# Shaping a nanobody against a DjlA domain

A phenylalanine on one helix of the target offers a flat, greasy ring among polar and charged neighbours. The target is a co-chaperone DjlA N-terminal domain-containing protein from Rhodobacterales, and the binder is a nanobody. All structures and binding effects here come from computation, not experiment.

Target sequence: MIRVNILQRNNKDKGGPPLPDLPHALTPEDCLIAVMMTVSLSDGQIRTSELLRIEEIVDHLPVFASYDADRIKQVSQTVFDLMSEEDGLDALFGLVRENLPNHLWETAYAMACDVAAADAVMREGELRLLEEIRYELNIDRLHAAAIERGARARHMTL

Starting nanobody: EVQLVESGGGLVQPGGSLRLSCAASGRTSSTKAMGWYRQAPGKGRELVAGIFSSGSITGYADSVKGRFTISRDNAKNTLYLQMNSLRPEDTAVYYCAFGLELTEIFLDGDADYWGQGTLVTVSS

The two are predicted to dock like this:
């Protein structure tokens, strides 16, 4: 696992896209990734398989067709930094509401459900976080139930 | 400027326990994450467990979750790895690592500071 240079030793804030230390610069795609990552961090414990799942989703979904995969690391650093702070989750949802178009809010919920469903047993913290995402992104209760059931159905094993 | 010294490795039977310690000295105030990596013979180095310097979030490799526990003692500036229910597959050199950024421990595996390692052998 080779380190990608997060800061680029010779590439500071020189005219490129802002580095993740300025969270208000999130693209809609960044917001989708950030929501998925909150699920991975929800119990205060991370599994490496969940991080790999997020990369897999980014590789396959049309919403990420032109997304720079190297940016996933920058978004991850931003989410990690926010989650280190006491009110960081609230701040993250504020950024998501500001930067993610409303028509993608159910998409964000669906992706969060897919990450949570990847495990055989859904953790209590993941369930609480899905409830919070539903409230923060104003997801209709019937739509949330349908999305949750669809995610579970896709992750059943034989 | 940060020095890390591991201890607690050794030979243990399957099902046994060991507790690894990592004593840190020097300027540790700027580190955001700490972790334990391991490297089995002929294999790459892998993250076993990591912890945010705040203590708020930990992470574990799937192969050790439920058996290993990472913790720290801020007063002693020491990182611990409690390893229970050890298996022969856990045989490796275990390295303590401290990172200036969280991604260095949890994503990159390219931490700024490394110890010299302590050998854990699980064999009957």
């Amino acid at each position: 696992m080779i380190r990608v240079n997060i800061l680029q030793r010779n590439n500071k804030d020189k005219g490129g896209p802002p580095l993740p230390d300025l969270p208000h610069a999130l693209t809609p795609e960044d917001c989708l990734i950030a929501v998925m990552m909150t699920v991975s961090l929800s119990d205060g414990q991370i599994r490496t398989s969940e991080l790999l799942r997020i990369e897999e989703i980014v590789d396959h979904l049309p919403v990420f067709a032109s997304y720079d995969a190297d940016r996933i690391k920058q978004v991850s650093q931003t989410v990690f930094d926010l989650m280190s702070e006491e009110d960081g989750l609230d701040a993250l949802f504020g950024l998501v509401r500001e930067n993610l178009p409303n028509h993608l809010w159910e998409t964000a919920y669906a992706m969060a459900c897919d990450v949570a469903a990847a495990d055989a047993v859904m953790r209590e913290g993941e369930l609480r976080l899905l409830e919070e995402i539903r409230y923060e992104l104003n997801i209709d209760r019937l739509h949330a139930a349908a999305i949750e059931r669809g995610a579970r159905a896709r992750h059943m094993t034989l | 400027e940060v020095q890390l010294v591991e201890s607690g490795g050794g030979l243990v039977q399957p099902g046994g326990s060991l507790r690894l310690s990592c004593a840190a000295s020097g300027r540790t105030s700027s580190t955001k994450a700490m972790g334990w990596y391991r490297q089995a013979p002929g294999k790459g180095r892998e993250l076993v467990a990591g912890i945010f310097s705040s203590g708020s979030i930990t992470g574990y490799a799937d192969s050790v979750k439920g058996r290993f526990t990472i913790s720290r003692d801020n007063a002693k500036n020491t990182l611990y790895l409690q390893m229970n229910s050890l298996r022969p597959e856990d045989t490796a050199v275990y390295y303590c690592a401290f990172g200036l950024e969280l991604t260095e421990i949890f994503l990159d595996g390219d931490a700024d500071y490394w110890g010299q390692g302590t050998l854990v052998t699980v064999s009957s």

Numbering is sequential along each chain, with no antibody scheme. Every substitution is in the nanobody's binding loops, CDR1 to CDR3. Each variant is built on and compared with the working design, the best so far. Initially that is the starting nanobody, which has no reliable pose on the target.

## Phenylalanine 106 to isoleucine

Phe106, in CDR3, has no assignable contacts yet. Isoleucine replaces its ring with a branched hydrocarbon, and the predicted hold on the target is looser. The pose remains uncertain, so contacts cannot say why.

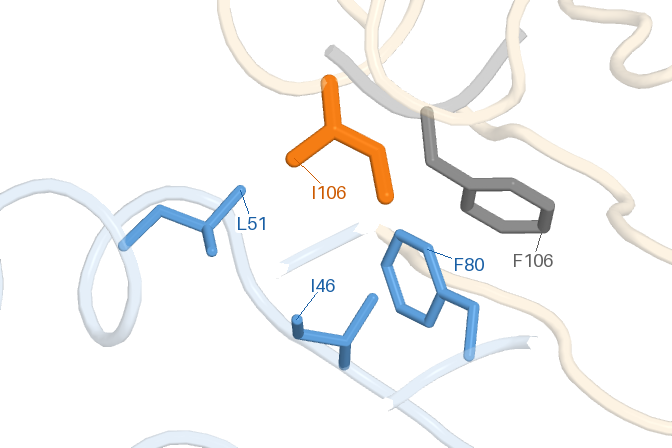
Phenylalanine 106 to isoleucine, with the old side chain gray, the new one orange and target Ile46, Leu51 and Phe80 blue. Dashes in these pictures mark polar contacts in a single prediction; only those that persist from model to model count as bonds in the text.

## Glutamate 104 to aspartate and phenylalanine 106 to tryptophan

This variant shortens an acid and enlarges a ring in CDR3, neither with a known partner. The pair is predicted to reduce binding. No dependable pose emerges, and the two effects cannot be separated.

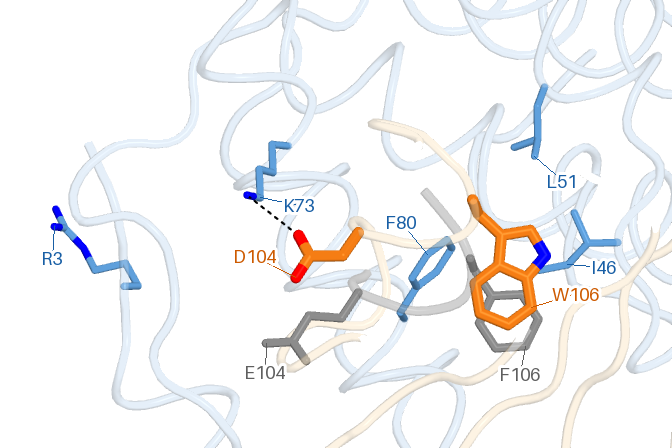
Glutamate 104 to aspartate and phenylalanine 106 to tryptophan, with target Arg3, Ile46, Lys73 and Phe80.

## Glutamate 101 to glycine and threonine 103 to serine

Both CDR3 residues, still unplaced on the target, become smaller. With the working design as baseline, this lowers predicted affinity. Glycine generally makes loops more flexible, but no trustworthy structure supports that explanation.

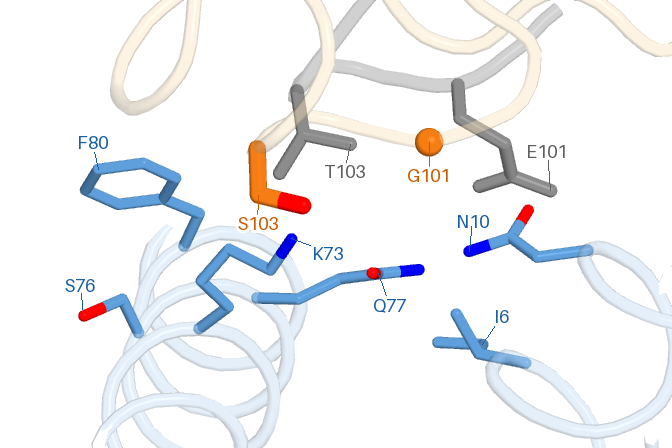
Glutamate 101 to glycine and threonine 103 to serine, with target Lys73, Gln77 and Phe80.

## Phenylalanine 106 to proline

Proline removes the ring and constrains the backbone. With it in place, modelled binding is weaker, and the nanobody still has no settled position.

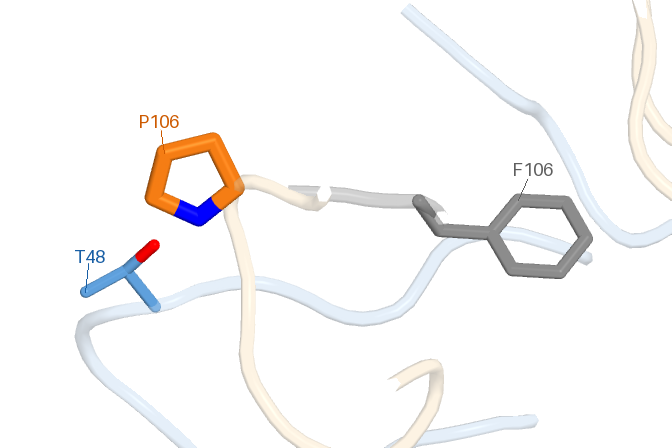
Phenylalanine 106 to proline, with target Thr48 and the old binder laid onto the new pose.

## Serine 56 to tyrosine

Ser56, a small CDR2 residue with no established partner, becomes a large aromatic. Predicted affinity falls, with no credible contacts to explain it.

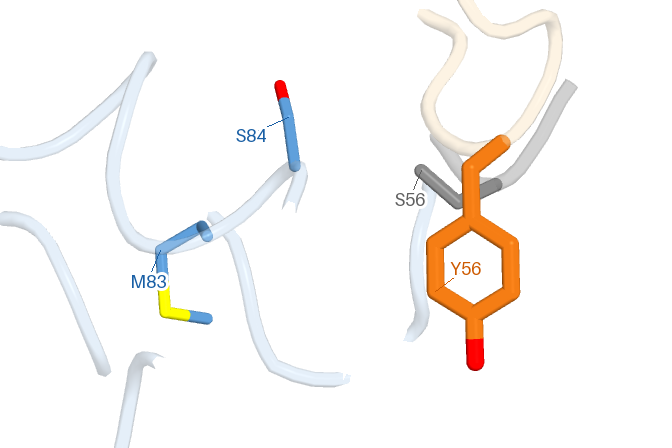
Serine 56 to tyrosine, with target Met83 and Ser84.

## Isoleucine 57 to tyrosine

Neighbouring Ile57, likewise unplaced, takes the same aromatic side chain. The computed hold is looser, and the pose is again too doubtful to interpret.

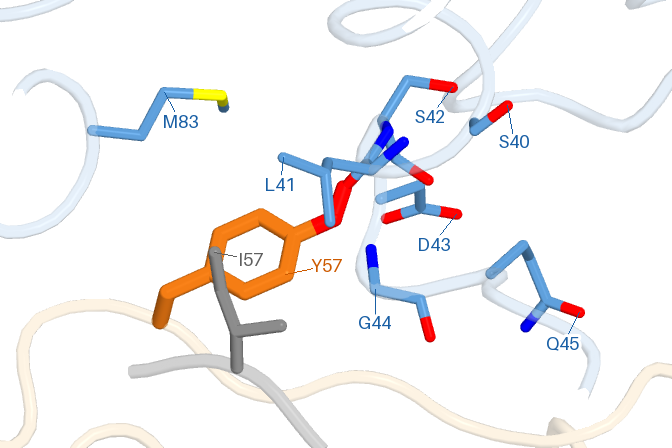
Isoleucine 57 to tyrosine, with target Leu41, Gly44 and Met83.

## Phenylalanine 106 to histidine

Histidine keeps a ring here but makes it smaller and more polar. The prediction is reduced binding, again without a usable pose.

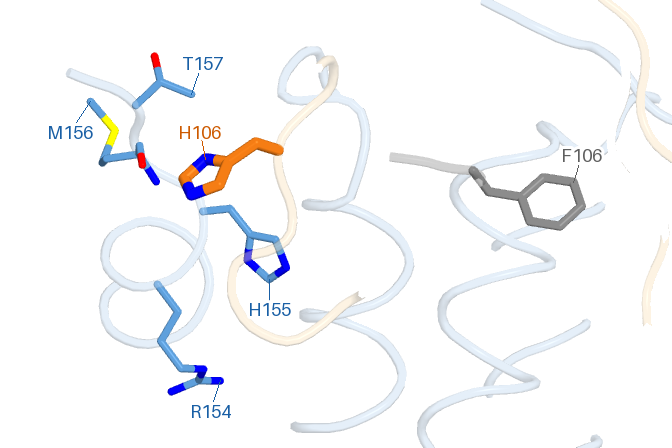
Phenylalanine 106 to histidine, with target Arg154, His155 and Met156 and the old binder laid onto the new pose.

## Leucine 102 to phenylalanine and phenylalanine 106 to tryptophan

Two CDR3 hydrophobes without defined contacts grow larger. Together they lower expected affinity. The pose stays unresolved, and neither substitution can be blamed alone.

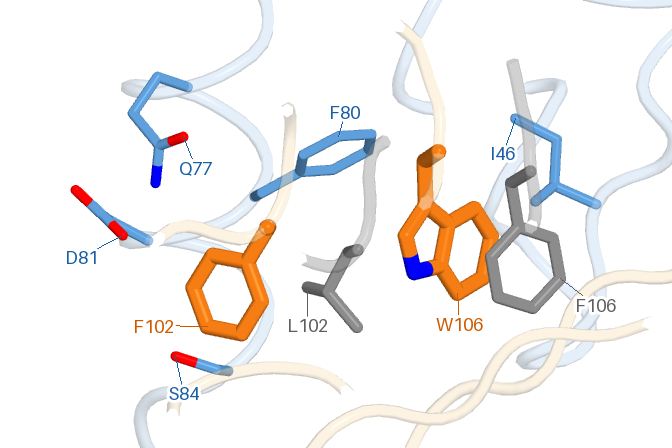
Leucine 102 to phenylalanine and phenylalanine 106 to tryptophan, with target Ile46, Gln77 and Phe80.

## Threonine 103 to tryptophan

Thr103, still without a partner, becomes the largest amino acid. Predicted binding is weaker, and no reliable interface shows why.

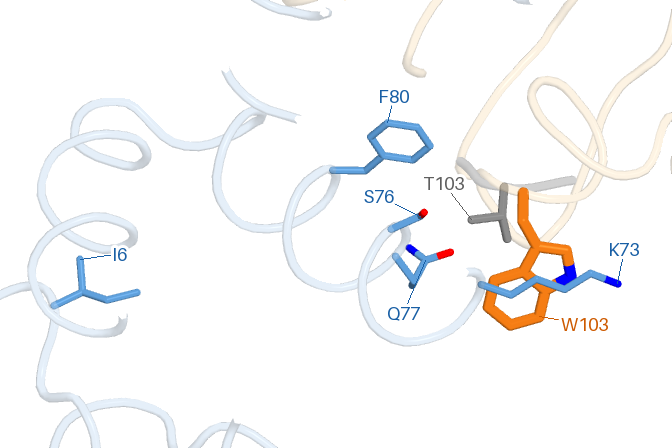
Threonine 103 to tryptophan, with target Lys73, Gln77 and Phe80.

## Leucine 102 to alanine

Leu102, which has no defined contacts, is trimmed to a methyl group. Predicted affinity rises, and this becomes the working design.

A credible pose now appears, with Ala102 resting against target Phe80. Leucine may have been too bulky to let the loop approach that ring, which would also fit the earlier variant carrying phenylalanine here.

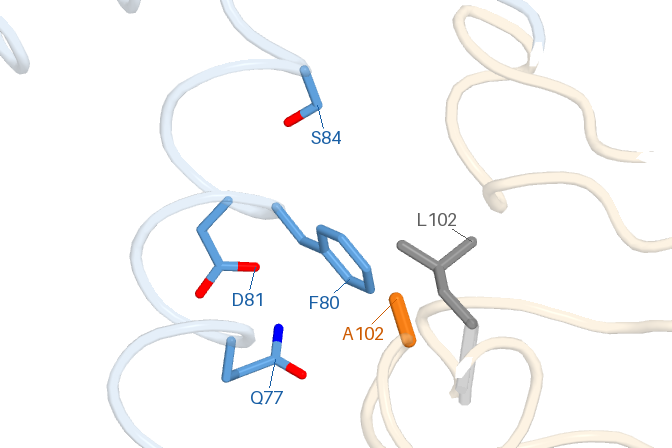
Leucine 102 to alanine, with target Gln77, Phe80 and Asp81.

## Phenylalanine 106 to asparagine

In the new working design, Phe106 lies against target Ile46 and Phe80. With asparagine, the predicted hold is far looser, and the defined pose is lost. A small amide probably cannot replace a broad ring against two hydrophobic side chains.

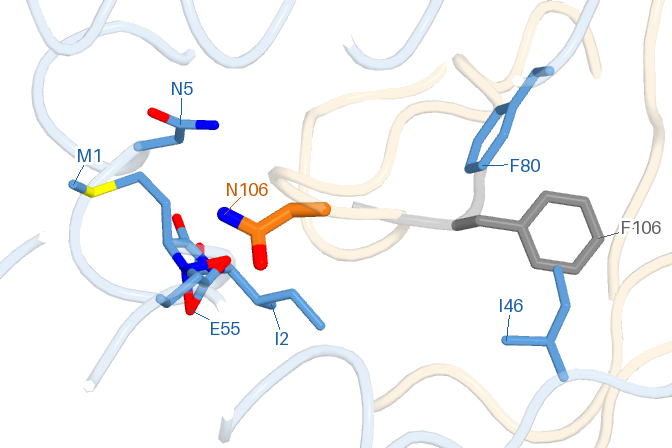
Phenylalanine 106 to asparagine, laid onto the earlier pose, with target Ile46, Glu55 and Phe80.

## Phenylalanine 52 to isoleucine

Phe52, in CDR2, touches target Phe80 and Ser84. Isoleucine is predicted to enhance binding and is carried forward.

Ile52 keeps only the Ser84 contact, while the nanobody's Ile57 moves onto target Phe80 and leaves Gly44 and Ile46. The smaller residue may give its neighbour room, though this exchange of contacts does not clearly explain the gain.

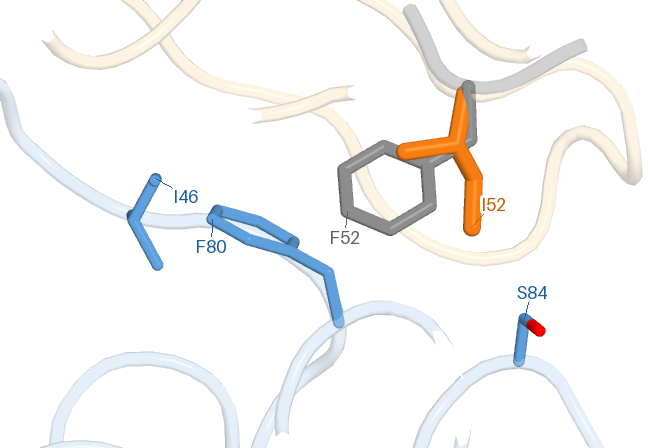
Phenylalanine 52 to isoleucine, with target Ile46, Phe80 and Ser84.

## Lysine 32 to arginine

Lys32, in CDR1, forms a salt bridge with target Asp81. Arginine keeps the charge but lowers predicted affinity.

Arg32 merely grazes target Gln77, and the bridge is gone. The pose shifts, also breaking a backbone hydrogen bond between the nanobody's Tyr60 and target Thr48. Arginine's larger head group apparently fits poorly where lysine pairs.

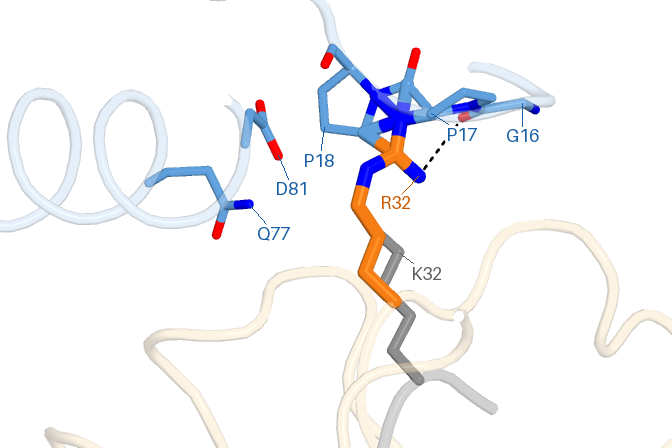
Lysine 32 to arginine, with target Gln77 and Asp81.

## Glutamate 101 to tyrosine

Glu101 rests on target Gln77, near the like charge of Asp81. With tyrosine in place, modelled binding is weaker.

Tyr101 touches target Leu19 and Gln77 in a shifted pose. The charge conflict disappears, but so do the nanobody's Lys32 salt bridge and its Tyr60 hydrogen bond to target Thr48. Those losses plausibly outweigh the relief.

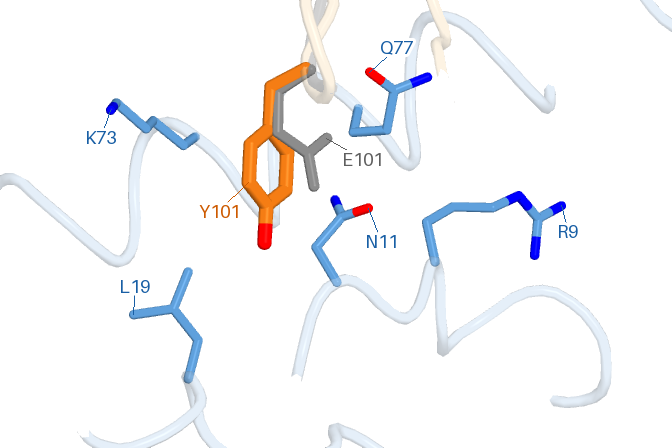
Glutamate 101 to tyrosine, with target Leu19, Lys73 and Gln77 and the old binder laid onto the new pose.

## Glutamate 101 to tyrosine and threonine 103 to isoleucine

The working design still has Glu101 against target Gln77. Its Thr103 touches target Lys73, Ser76, Gln77 and Phe80, hydrogen bonding to Gln77. With both substitutions, predicted affinity rises sharply, and the pair is carried forward.

The pose shifts. Tyr101 lies along target Lys73, Gln74 and Gln77, while Ile103 touches only Lys73. The nanobody's Ile52 reaches target Phe80, and the Lys32 salt bridge survives, although Tyr60 loses its backbone hydrogen bonds to target Ile46 and Thr48.

Because tyrosine alone fared worse, Ile103 makes the difference when Tyr101 is present. Giving up threonine's hydrogen bond may let the loop reseat, laying the ring along the hydrocarbon stems of those polar helix residues. Isoleucine is untested without the tyrosine.

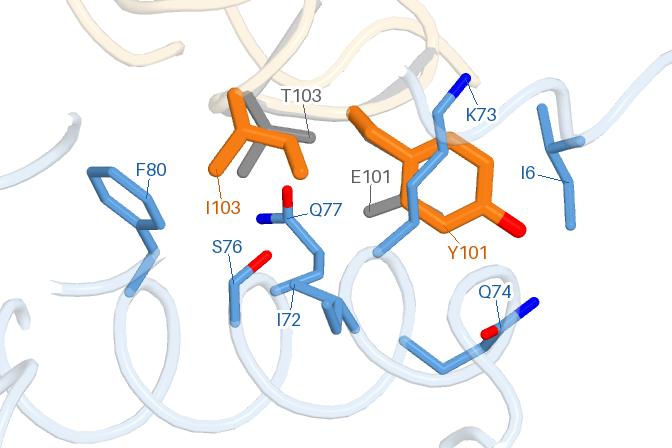
Glutamate 101 to tyrosine and threonine 103 to isoleucine, with target Lys73, Gln74 and Gln77 and the old binder laid onto the new pose.

## Phenylalanine 106 to glutamine

Phe106 still covers target Ile46 and Phe80. With glutamine, the computed hold is far looser, and no reliable pose remains. Since isoleucine and histidine also fared worse earlier, the spot probably favors a side chain that is both flat and nonpolar.

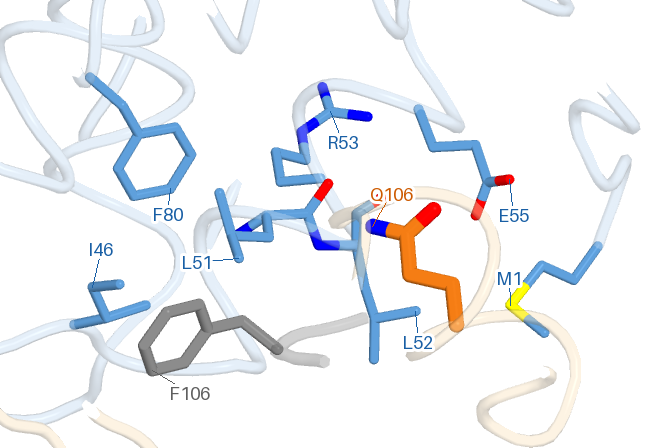
Phenylalanine 106 to glutamine, laid onto the earlier pose, with target Ile46, Leu51 and Phe80.

## Tyrosine 101 to arginine

Tyr101 lies on target Lys73, Gln74 and Gln77. Arginine is predicted to reduce binding greatly, and the pose becomes uncertain. Losing the ring and bringing positive charge near target Lys73 may both contribute.

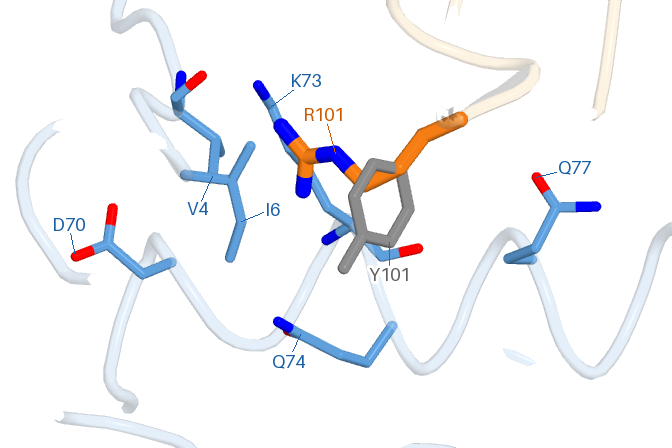
Tyrosine 101 to arginine, laid onto the earlier pose, with target Lys73, Gln74 and Gln77.

## What this target wants from a binder

The best design carries Ile52, Tyr101, Ala102 and Ile103. It has a confidently modelled interface and is predicted to bind far better than the start.

Final nanobody: EVQLVESGGGLVQPGGSLRLSCAASGRTSSTKAMGWYRQAPGKGRELVAGIISSGSITGYADSVKGRFTISRDNAKNTLYLQMNSLRPEDTAVYYCAFGLYAIEIFLDGDADYWGQGTLVTVSS

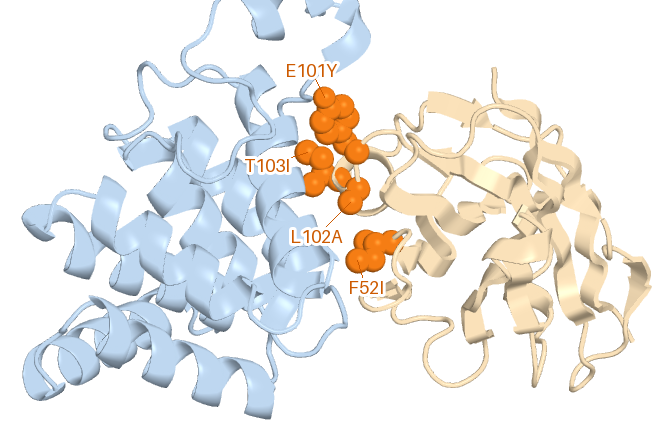
The final complex, with the target pale blue, the binder pale orange and side chains that differ from the start as orange spheres.

The predictions favor a snug hydrophobic cluster around target Phe80, built from the nanobody's Ile52, Ile57, Ala102 and Phe106. Position 102 does best small, and position 106 as phenylalanine, which also covers target Ile46. Along the same helix, they favor Tyr101 together with Ile103 against target Lys73, and Lys32 paired with target Asp81.

Other modelled contacts support this core, though none is tested alone. The nanobody's Thr58 makes backbone hydrogen bonds with target Gly44 and Ile46, and the Ala102 backbone bonds to target Gln77. Its Leu107 rests on target Leu51, Leu52 and Glu55, while its Glu104 and Asp110 pair with target Lys73 and Arg3 respectively. Its Asp108 remains near the like charge of target Glu55.

The predictions argue against polar residues at nanobody position 106, bulk at 102, arginine at 32 or 101, and Tyr101 without Ile103. Tyrosine at 56 or 57 and tryptophan at 103 also fare worse, but they were tried only before a reliable pose existed.